Reviewing a nanobody against an AsnC family transcriptional regulator

The surface that this nanobody covers on the AsnC family transcriptional regulator is strongly basic, with a greasy seam through it. K8, R10, K30, R34, R35 and K41 supply positive charge, while Y11, A33, I38, V40 and Y42 offer places to pack. The loop from G37 to S39 also exposes backbone that a binder can hydrogen-bond to. All structures and binding outcomes here are computed, and nothing has been measured.

Target sequence: MIMKITTKTRYAVRALYRLASYKGGEATLKEIARREGISVKYLEHIFPALVKNGMIESSRGLKGGYKLKRKLSEISLMEIIRAVGEGVFVSECVEDNKLFDCPFENLCEAEKFWKRVRKRIEKVFESTKLEENQ

Starting binder sequence: QVQLQESGGGLVQPGGSLRLSCAASGRTDGFPYRSWFRQAPGKEREFVAVASLSGGEIFYADSVQGRFTVSRDDAKNTVYLQMNSLKPEDTAVYYCAIENGSDSEPYEEYWGQGTQVTVSS

Predicted structure:
């Protein structure tokens, strides 16, 4: 199975990189959206989750502005995936959302294998920061 | 300068379906984004979906994912919201909006007047 990073996660990553490119890590949401070619309304939909999870904060002096709360080297890909309400999907039998009933649940050796694969992938995403130190 | 006309709202039973339309007219060049929002009585306006007509990307709020589908008819400059498996919680006034995409011009957005959707048993 080939894994995909969803568009919601990709847009969150793009928005964080763009925000970091401004002086002080601070910009309006509209400026970020327009520079990245993303709908302002869509960024308005996803930014609250990034605030709630401590990656950015509302700017005090800039209406509709946000500021990085953490360095990009401190933000993992897995944190972003979780913040936007997504998970790592490798097989329907091991997905956390339970949209699929496997008749062999808990008795399937393949299920145990896919759980092990998912955990290894999650560890890679947890250790992968948006930016390397240095 | 841009006008939006929603239609297709109405009263339906739980589990039913409706299709909303949003016809755009006027100067829509440079306005690639179409979105749907809704507002229930006494609640804040809520994001439902957004479509990029230039890139073809469509995104949905989690509460409607899998039940609602956005489609378009470019010849009529119209986008649709197909709403299936409707629930009482979907009762709201539904608004469509249009946004420009140019970074060399001020941000602009325009809204329709809204169409009422009521889901009741």
């Amino acid at each position: 199975m080939i894994m995909k990073i969803t568009t919601k996660t990709r847009y969150a990553v793009r928005a964080l990189y763009r925000l970091a490119s401004y002086k002080g890590g601070e910009a309006t949401l509209k400026e970020i959206a327009r520079r990245e070619g993303i709908s302002v309304k869509y960024l308005e939909h996803i930014f609250p989750a990034l605030v709630k999870n401590g990656m950015i904060e509302s700017s005090r002096g800039l209406k509709g502005g946000y500021k990085l709360k953490r360095k990009l080297s401190e933000i993992s890909l897995m944190e972003i995936i979780r913040a936007v309400g997504e998970g790592v999907f490798v097989s329907e039998c091991v997905e956390d959302n339970k949209l699929f009933d496997c008749p062999f649940e808990n008795l399937c050796e393949a299920e145990k294998f896919w759980k092990r694969v998912r955990k290894r992938i999650e560890k890679v995403f947890e250790s992968t920061k948006l930016e390397e130190n240095q | 300068q841009v006008q939006l006309q929603e239609s297709g709202g109405g009263l339906v039973q739980p589990g039913g379906s409706l299709r909303l339309s949003c016809a755009a007219s006027g100067r829509t060049d440079g306005f690639p984004y179409r979105s749907w929002f809704r507002q229930a009585p006494g609640k804040e306006r809520e994001f439902v979906a957004v479509a990029s007509l230039s890139g073809g990307e469509i995104f949905y709020a989690d509460s409607v994912q899998g039940r609602f589908t956005v489609s378009r008819d470019d010849a009529k400059n119209t986008v649709y919201l197909q709403m299936n498996s409707l629930k009482p919680e979907d009762t709201a006034v539904y608004y469509c909006a249009i946004e420009n995409g140019s970074d060399s011009e001020p941000y602009e957005e325009y809204w329709g007047q809204g169409t009422q959707v009521t889901v009741s048993s």

Residues are numbered straight along each chain, not by an antibody scheme. In the starting binder, E57 pairs with R10, D62 with K8 and E109 with K41. Y33 in CDR1 sits on I38 and S39, F59 in CDR2 packs on T7, Y11 and Y42, and Y107 in CDR3 lies against K30, R34 and V40. This design is the first parent.

As for G101V with D103Q, the binder ends up binding better, by prediction, and both mutations carry forward. Both sit in CDR3. G101 hardly meets R34, whereas V101 packs on A33, G37 and I38. D103 rests on R34; Q103 hydrogen-bonds to R34 through its own backbone and to the backbone of R35 through its side chain. N100 and E105 lose their bonds to R34. The added nonpolar contact probably helps, though the pair isn't separated.

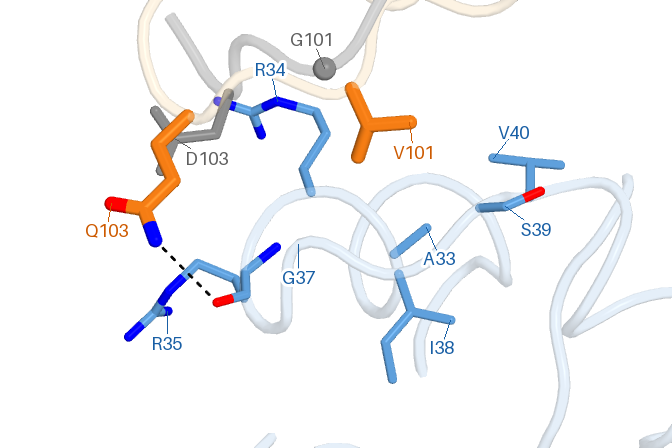
G101V and D103Q beside target residues A33, R34, R35 and I38, with the old side chains gray, the new ones orange and the target blue. The close-ups each come from a single predicted structure, whose polar contacts are dashed; some don't hold up in repeat predictions, and the text doesn't count them.

Versus the parent, E57W with V101N is predicted to bind far worse, so the parent stays. E57 holds R10 by a salt bridge and Y11 by a hydrogen bond, and V101 packs on A33, G37 and I38. The variant settles into no reliable pose, so its own contacts can't be read. Tryptophan has no charge to offer R10, which is a likely part of the loss.

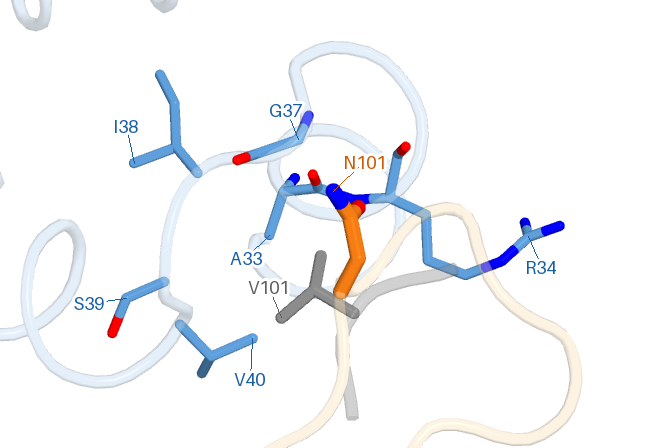
V101N laid onto the parent's pose, near target residues A33, G37 and I38.

Next entry — Y33Q with F59L, binder against the target: a large predicted regression from the parent, which is kept. Y33 packs on I38 and S39 and hydrogen-bonds to the backbone of G37 and S39; F59 packs on T7, Y11 and Y42. Both replacements remove an aromatic ring, a plausible cause, but the pose is too uncertain to show which matters more.

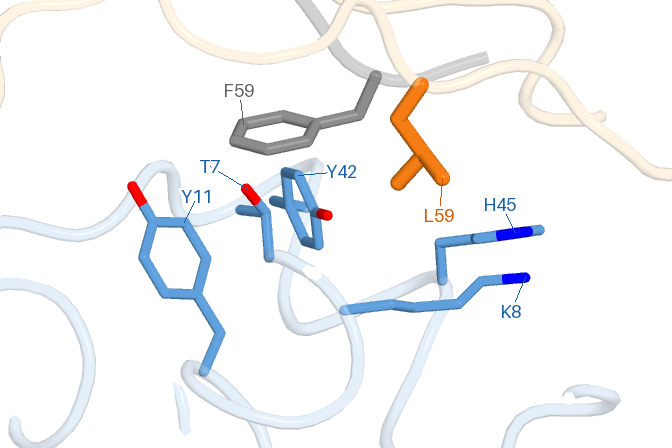
F59L in CDR2, near target residues T7, Y11 and Y42.

Predicted affinity for the variant with Y33D, F59L and V101F goes down sharply, and the parent is unchanged. Position 33 again gives up its ring, this time for an acid, on the patch formed by I38 and S39. Position 101 takes a much bulkier side chain where valine packs on A33, G37 and I38. Losing the ring at 33 may well hurt, but no dependable pose emerges and the three mutations can't be told apart.

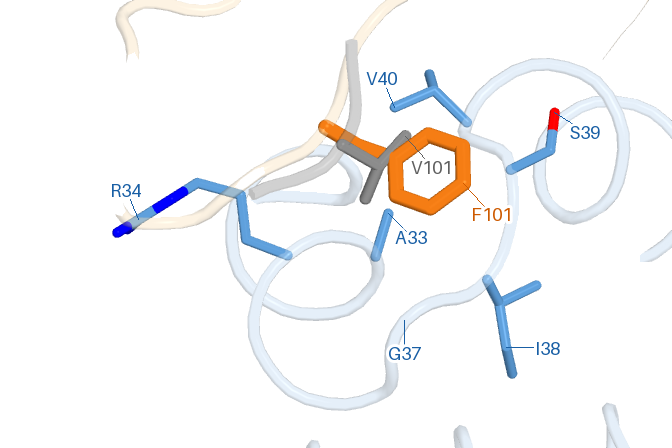
V101F in CDR3, near target residues A33, G37 and I38.

Per the model, E99Q, S102V and E109Q together appear to compromise binding badly, so none is kept. In the parent, E99 hydrogen-bonds to S39 and to the backbone of V40 and K41, and it packs on K41. E109 forms a salt bridge with K41, while S102 only grazes R34. Glutamine is close to glutamate in size but lacks its charge, so weaker attraction to K41 is the likely problem. The variant's binding mode is unresolved.

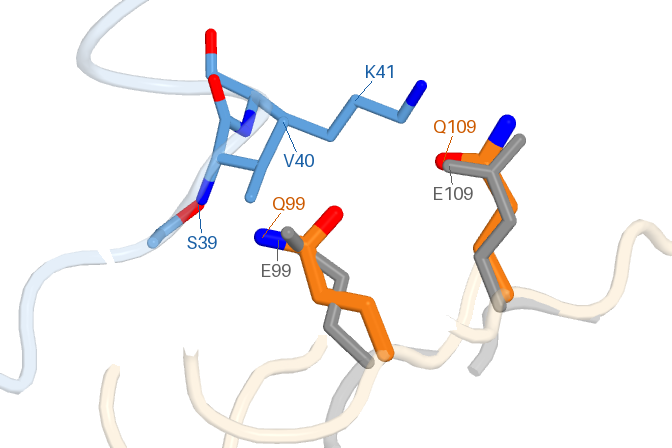
E99Q and E109Q laid onto the parent's pose, near target residues S39, V40 and K41.

If S102G and Y107T are introduced, the predicted verdict for binding is severe impairment, and the parent stands. S102 has little to lose, with only a light touch on R34. Y107 packs its ring on K30 and V40, and threonine is too small to cover the same area. That makes Y107T the likelier culprit, though the two arrive together and the model finds no firm pose.

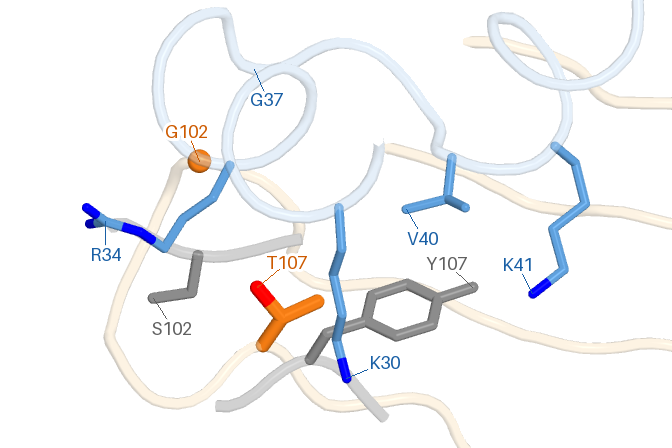
Y107T and S102G in CDR3, near target residues K30, R34 and V40.

As for V101E with Y107E, the binder ends up binding far worse, by prediction, and the parent remains. Extra acid might look attractive on so basic a surface. Yet V101 packs on A33, G37 and I38, and Y107 uses its ring on V40 as well as K30. Glutamate brings charge but probably can't replace that nonpolar packing. The placement of the variant is unreliable, so any new salt bridge would be a guess.

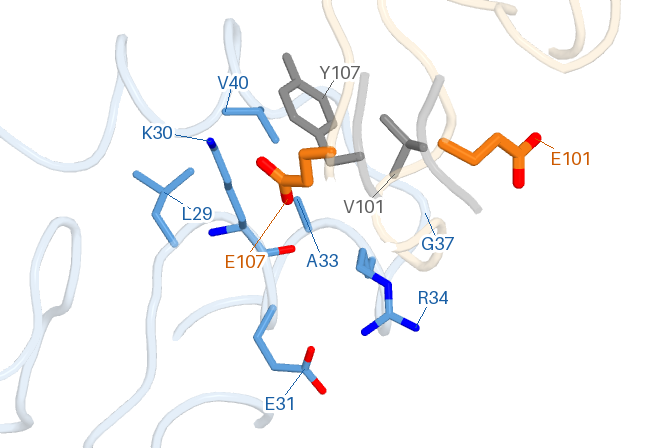
V101E and Y107E laid onto the parent's pose, near target residues K30, A33, R34 and V40.

Versus the parent, Y33Q with E105Y is predicted to bind far worse, and neither is adopted. Here the contacts can be read. Q33 still packs on S39, but it loses I38 and the hydrogen bonds to the backbone of G37 and S39. Y105 finds no lasting partner, where E105 at least brushes R34. E57 lets go of Y11, E99 of the K41 backbone and V101 of A33, while F47 gains packing on Y42. Glutamine's lack of a ring probably explains the thinner contact at 33.

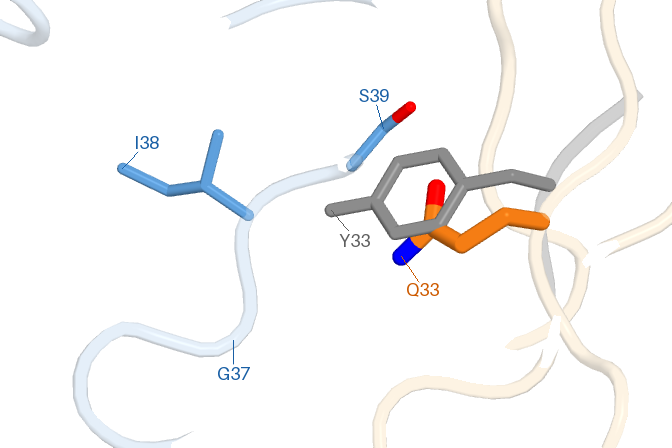
Y33Q in CDR1, near target residues G37, I38 and S39.

Next entry — Y33R with V101R, binder against the target: a large predicted regression from the parent, which is retained. Two neutral residues that pack around I38 become positively charged, on a surface already crowded with lysine and arginine. Repulsion is a reasonable inference, although the lack of a trustworthy pose leaves it untested.

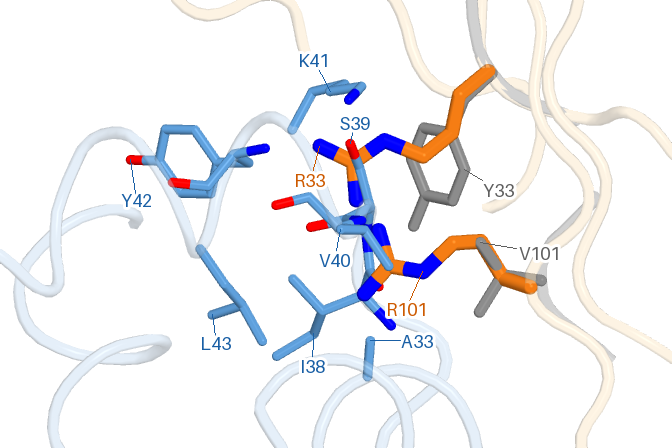
V101R and Y33R laid onto the parent's pose, near target residues A33, I38, S39 and K41.

Predicted affinity for the Y33F and F59P variant goes up, and both mutations join the parent. F33 keeps its packing on I38 and S39 but gives up the tyrosine's hydrogen bonds to the backbone of G37 and S39. P59 still packs on T7 and Y42, no longer on Y11. F47 gains Y42, while E57 loses its bond to Y11, V101 its packing on G37, and Q103 its bond to the R35 backbone. The ring at 33 seems to matter more than its hydroxyl, but the contacts don't account for the gain.

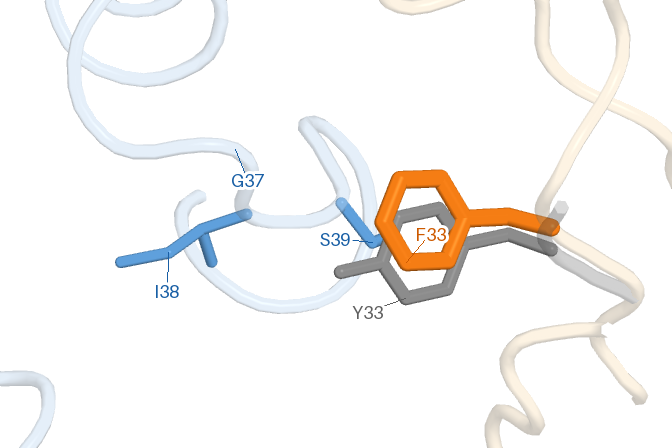
Y33F in CDR1, near target residues G37, I38 and S39.

Per the model, S102N with Y107L appears to compromise binding badly, so the parent holds. N102 touches R34 as faintly as S102 does. L107 stays on K30 and picks up R34 but leaves V40, and V101 comes away from A33. Leucine is greasy but has no ring, so bulk without aromaticity may not be enough at 107.

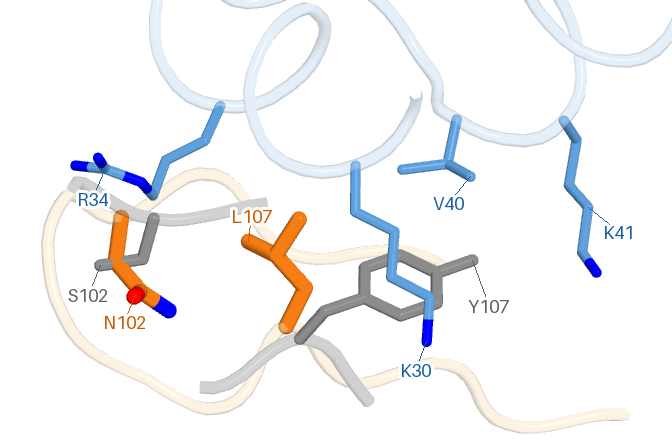
Y107L and S102N in CDR3, near target residues K30, R34 and V40.

If F33G, Q103D and E105G are introduced, the predicted verdict for binding is severe impairment, and all three are dropped. F33 packs on I38 and S39, and glycine has no side chain to do so. Q103 rests on R34, while E105 has no stable contact to lose. The empty space at 33 is the most obvious weakness, but the pose is unsettled and the mutations aren't isolated.

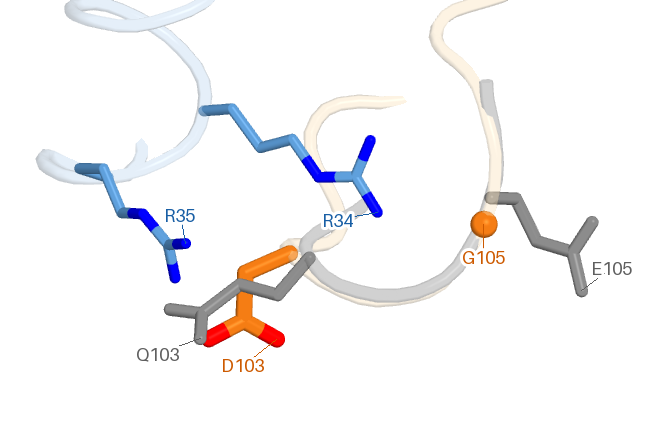
Q103D and E105G in CDR3, near target residues R34 and R35.

As for E99N with Q103E, the binder ends up binding far worse, by prediction, and the parent carries on. E99 bonds to S39 and to the backbone of V40 and K41, and packs on K41. Asparagine is shorter and uncharged, so it probably serves K41 less well. Q103E puts an acid near R34, which should suit that arginine, yet the combination yields no convincing pose.

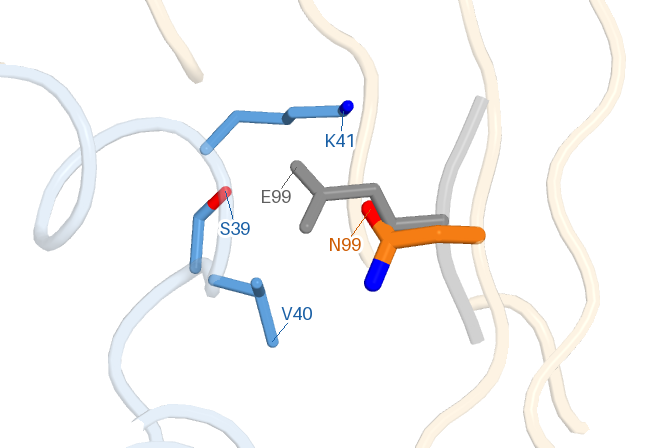
E99N in CDR3, near target residues S39, V40 and K41.

Versus the parent, F33H with S35Q is predicted to bind far worse, and the parent is untouched. Histidine keeps a ring, but a more polar one, on the patch where F33 packs against I38 and S39. S35 makes only slight contact with K41. The polarity of histidine may be the drawback, though S35Q could contribute and the modelled pose is not dependable.

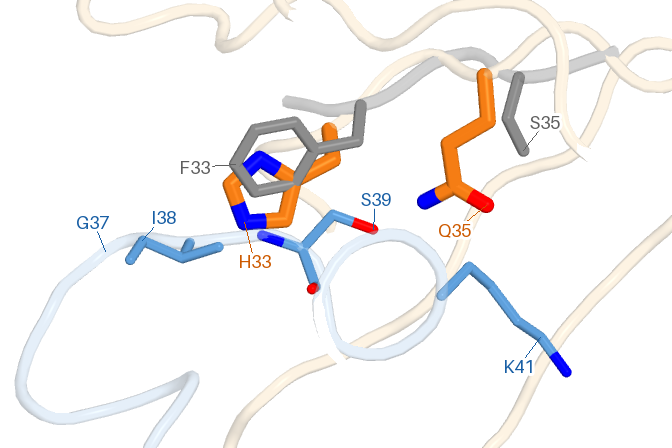
F33H and S35Q in CDR1, near target residues I38, S39 and K41.

Next entry — F33L with Y107N, binder against the target: a large predicted regression from the parent, which stays in place. Both positions lose their rings, one from I38 and S39, the other from K30 and V40. Leucine remains nonpolar and asparagine does not. Loss of aromatic packing is the simplest inference, with no clear pose to confirm it or to divide the blame.

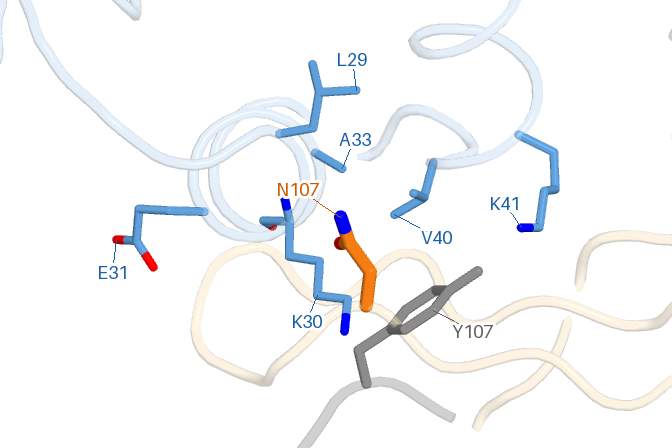
Y107N laid onto the parent's pose, near target residues K30, A33, V40 and K41.

Predicted affinity for the variant with F31Y, P32N and I58T goes up, and all three enter the parent. None of these positions has a stable contact with the target, before or after. The mutations make the binder more polar away from the contacts, but nothing at the interface explains the improvement, and the three can't be ranked.

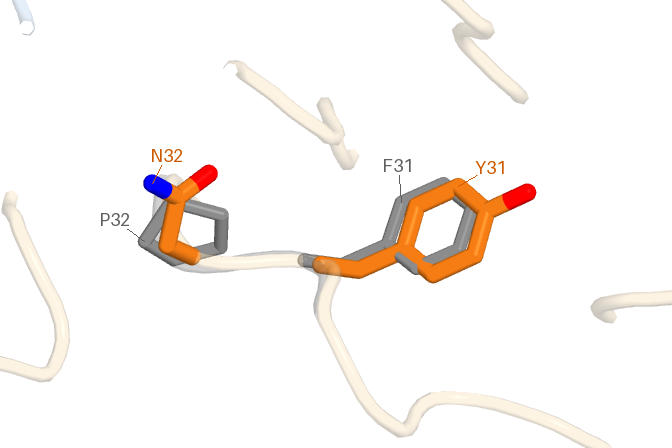
F31Y and P32N in CDR1, with no target residue close enough to be drawn.

Per the model, P59G with Y107G appears to compromise binding badly, and neither is kept. P59 packs on T7 and Y42; G59 only skims Y42. G107 loses K30 and V40 altogether. E57 gains Y11 but gives up its packing on T7, P106 moves onto K30, V101 leaves A33 and W111 leaves K41. Removing two side chains that pack is the likely cause, and the new contacts evidently don't compensate.

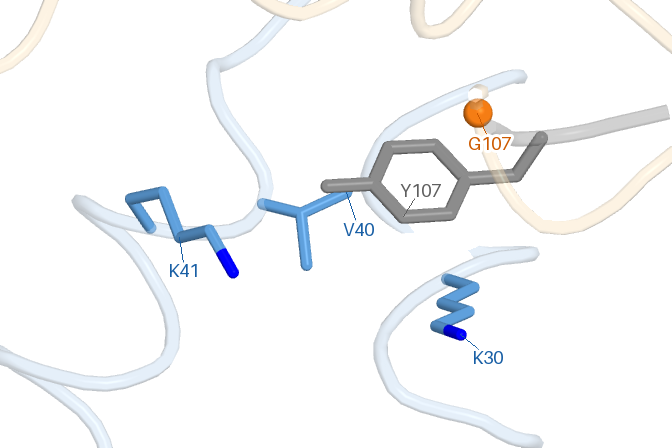
Y107G in CDR3, near target residues K30, V40 and K41.

The overall best is therefore the parent carrying G101V, D103Q, Y33F, F59P, F31Y, P32N and I58T. It is predicted to bind far better than the starting design, with a confidently modelled interface.

Final binder sequence: QVQLQESGGGLVQPGGSLRLSCAASGRTDGYNFRSWFRQAPGKEREFVAVASLSGGETPYADSVQGRFTVSRDDAKNTVYLQMNSLKPEDTAVYYCAIENVSQSEPYEEYWGQGTQVTVSS

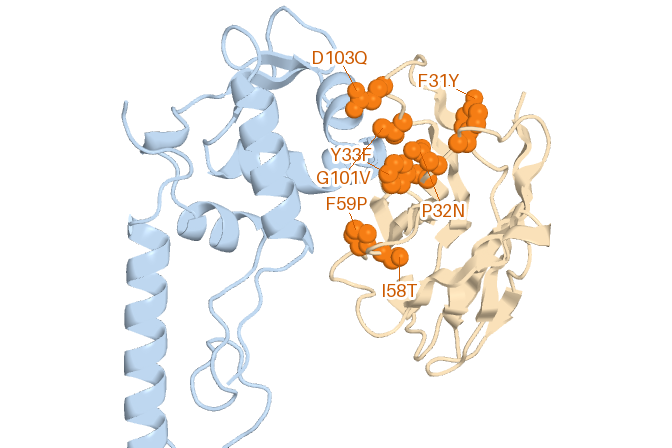
The whole final complex, with the target pale blue, the binder pale orange and the side chains that differ from the start shown as orange spheres.

What this target wants, as far as the predictions go, is acid at the edges and rings or compact nonpolar groups between. They favor glutamate at 99 and 109 to serve K41, and at 57 to reach R10; every round that neutralizes one of these fares far worse, always with other mutations present. D62 pairs with K8 and is untested, so keeping it is the cautious choice.

At 33, the predictions favor phenylalanine on I38 and S39. Tyrosine also serves in earlier parents, while glycine, leucine, histidine, glutamine, aspartate and arginine all appear in losing combinations. At 107, tyrosine on K30 and V40 is the safest choice, since no replacement tried there succeeds. At 101, valine suits the pocket by A33 better than the polar, charged or bulky alternatives seem to. At 59, proline works, whereas leucine and glycine occur only in failures. Glutamine at 103 belongs to the best design, but its own contribution is unresolved.

The things to avoid are added positive charge, lost rings at 33 and 107, and acid placed where the target needs packing. Most of these lessons come from mutations made together, so testing them singly is the natural next step.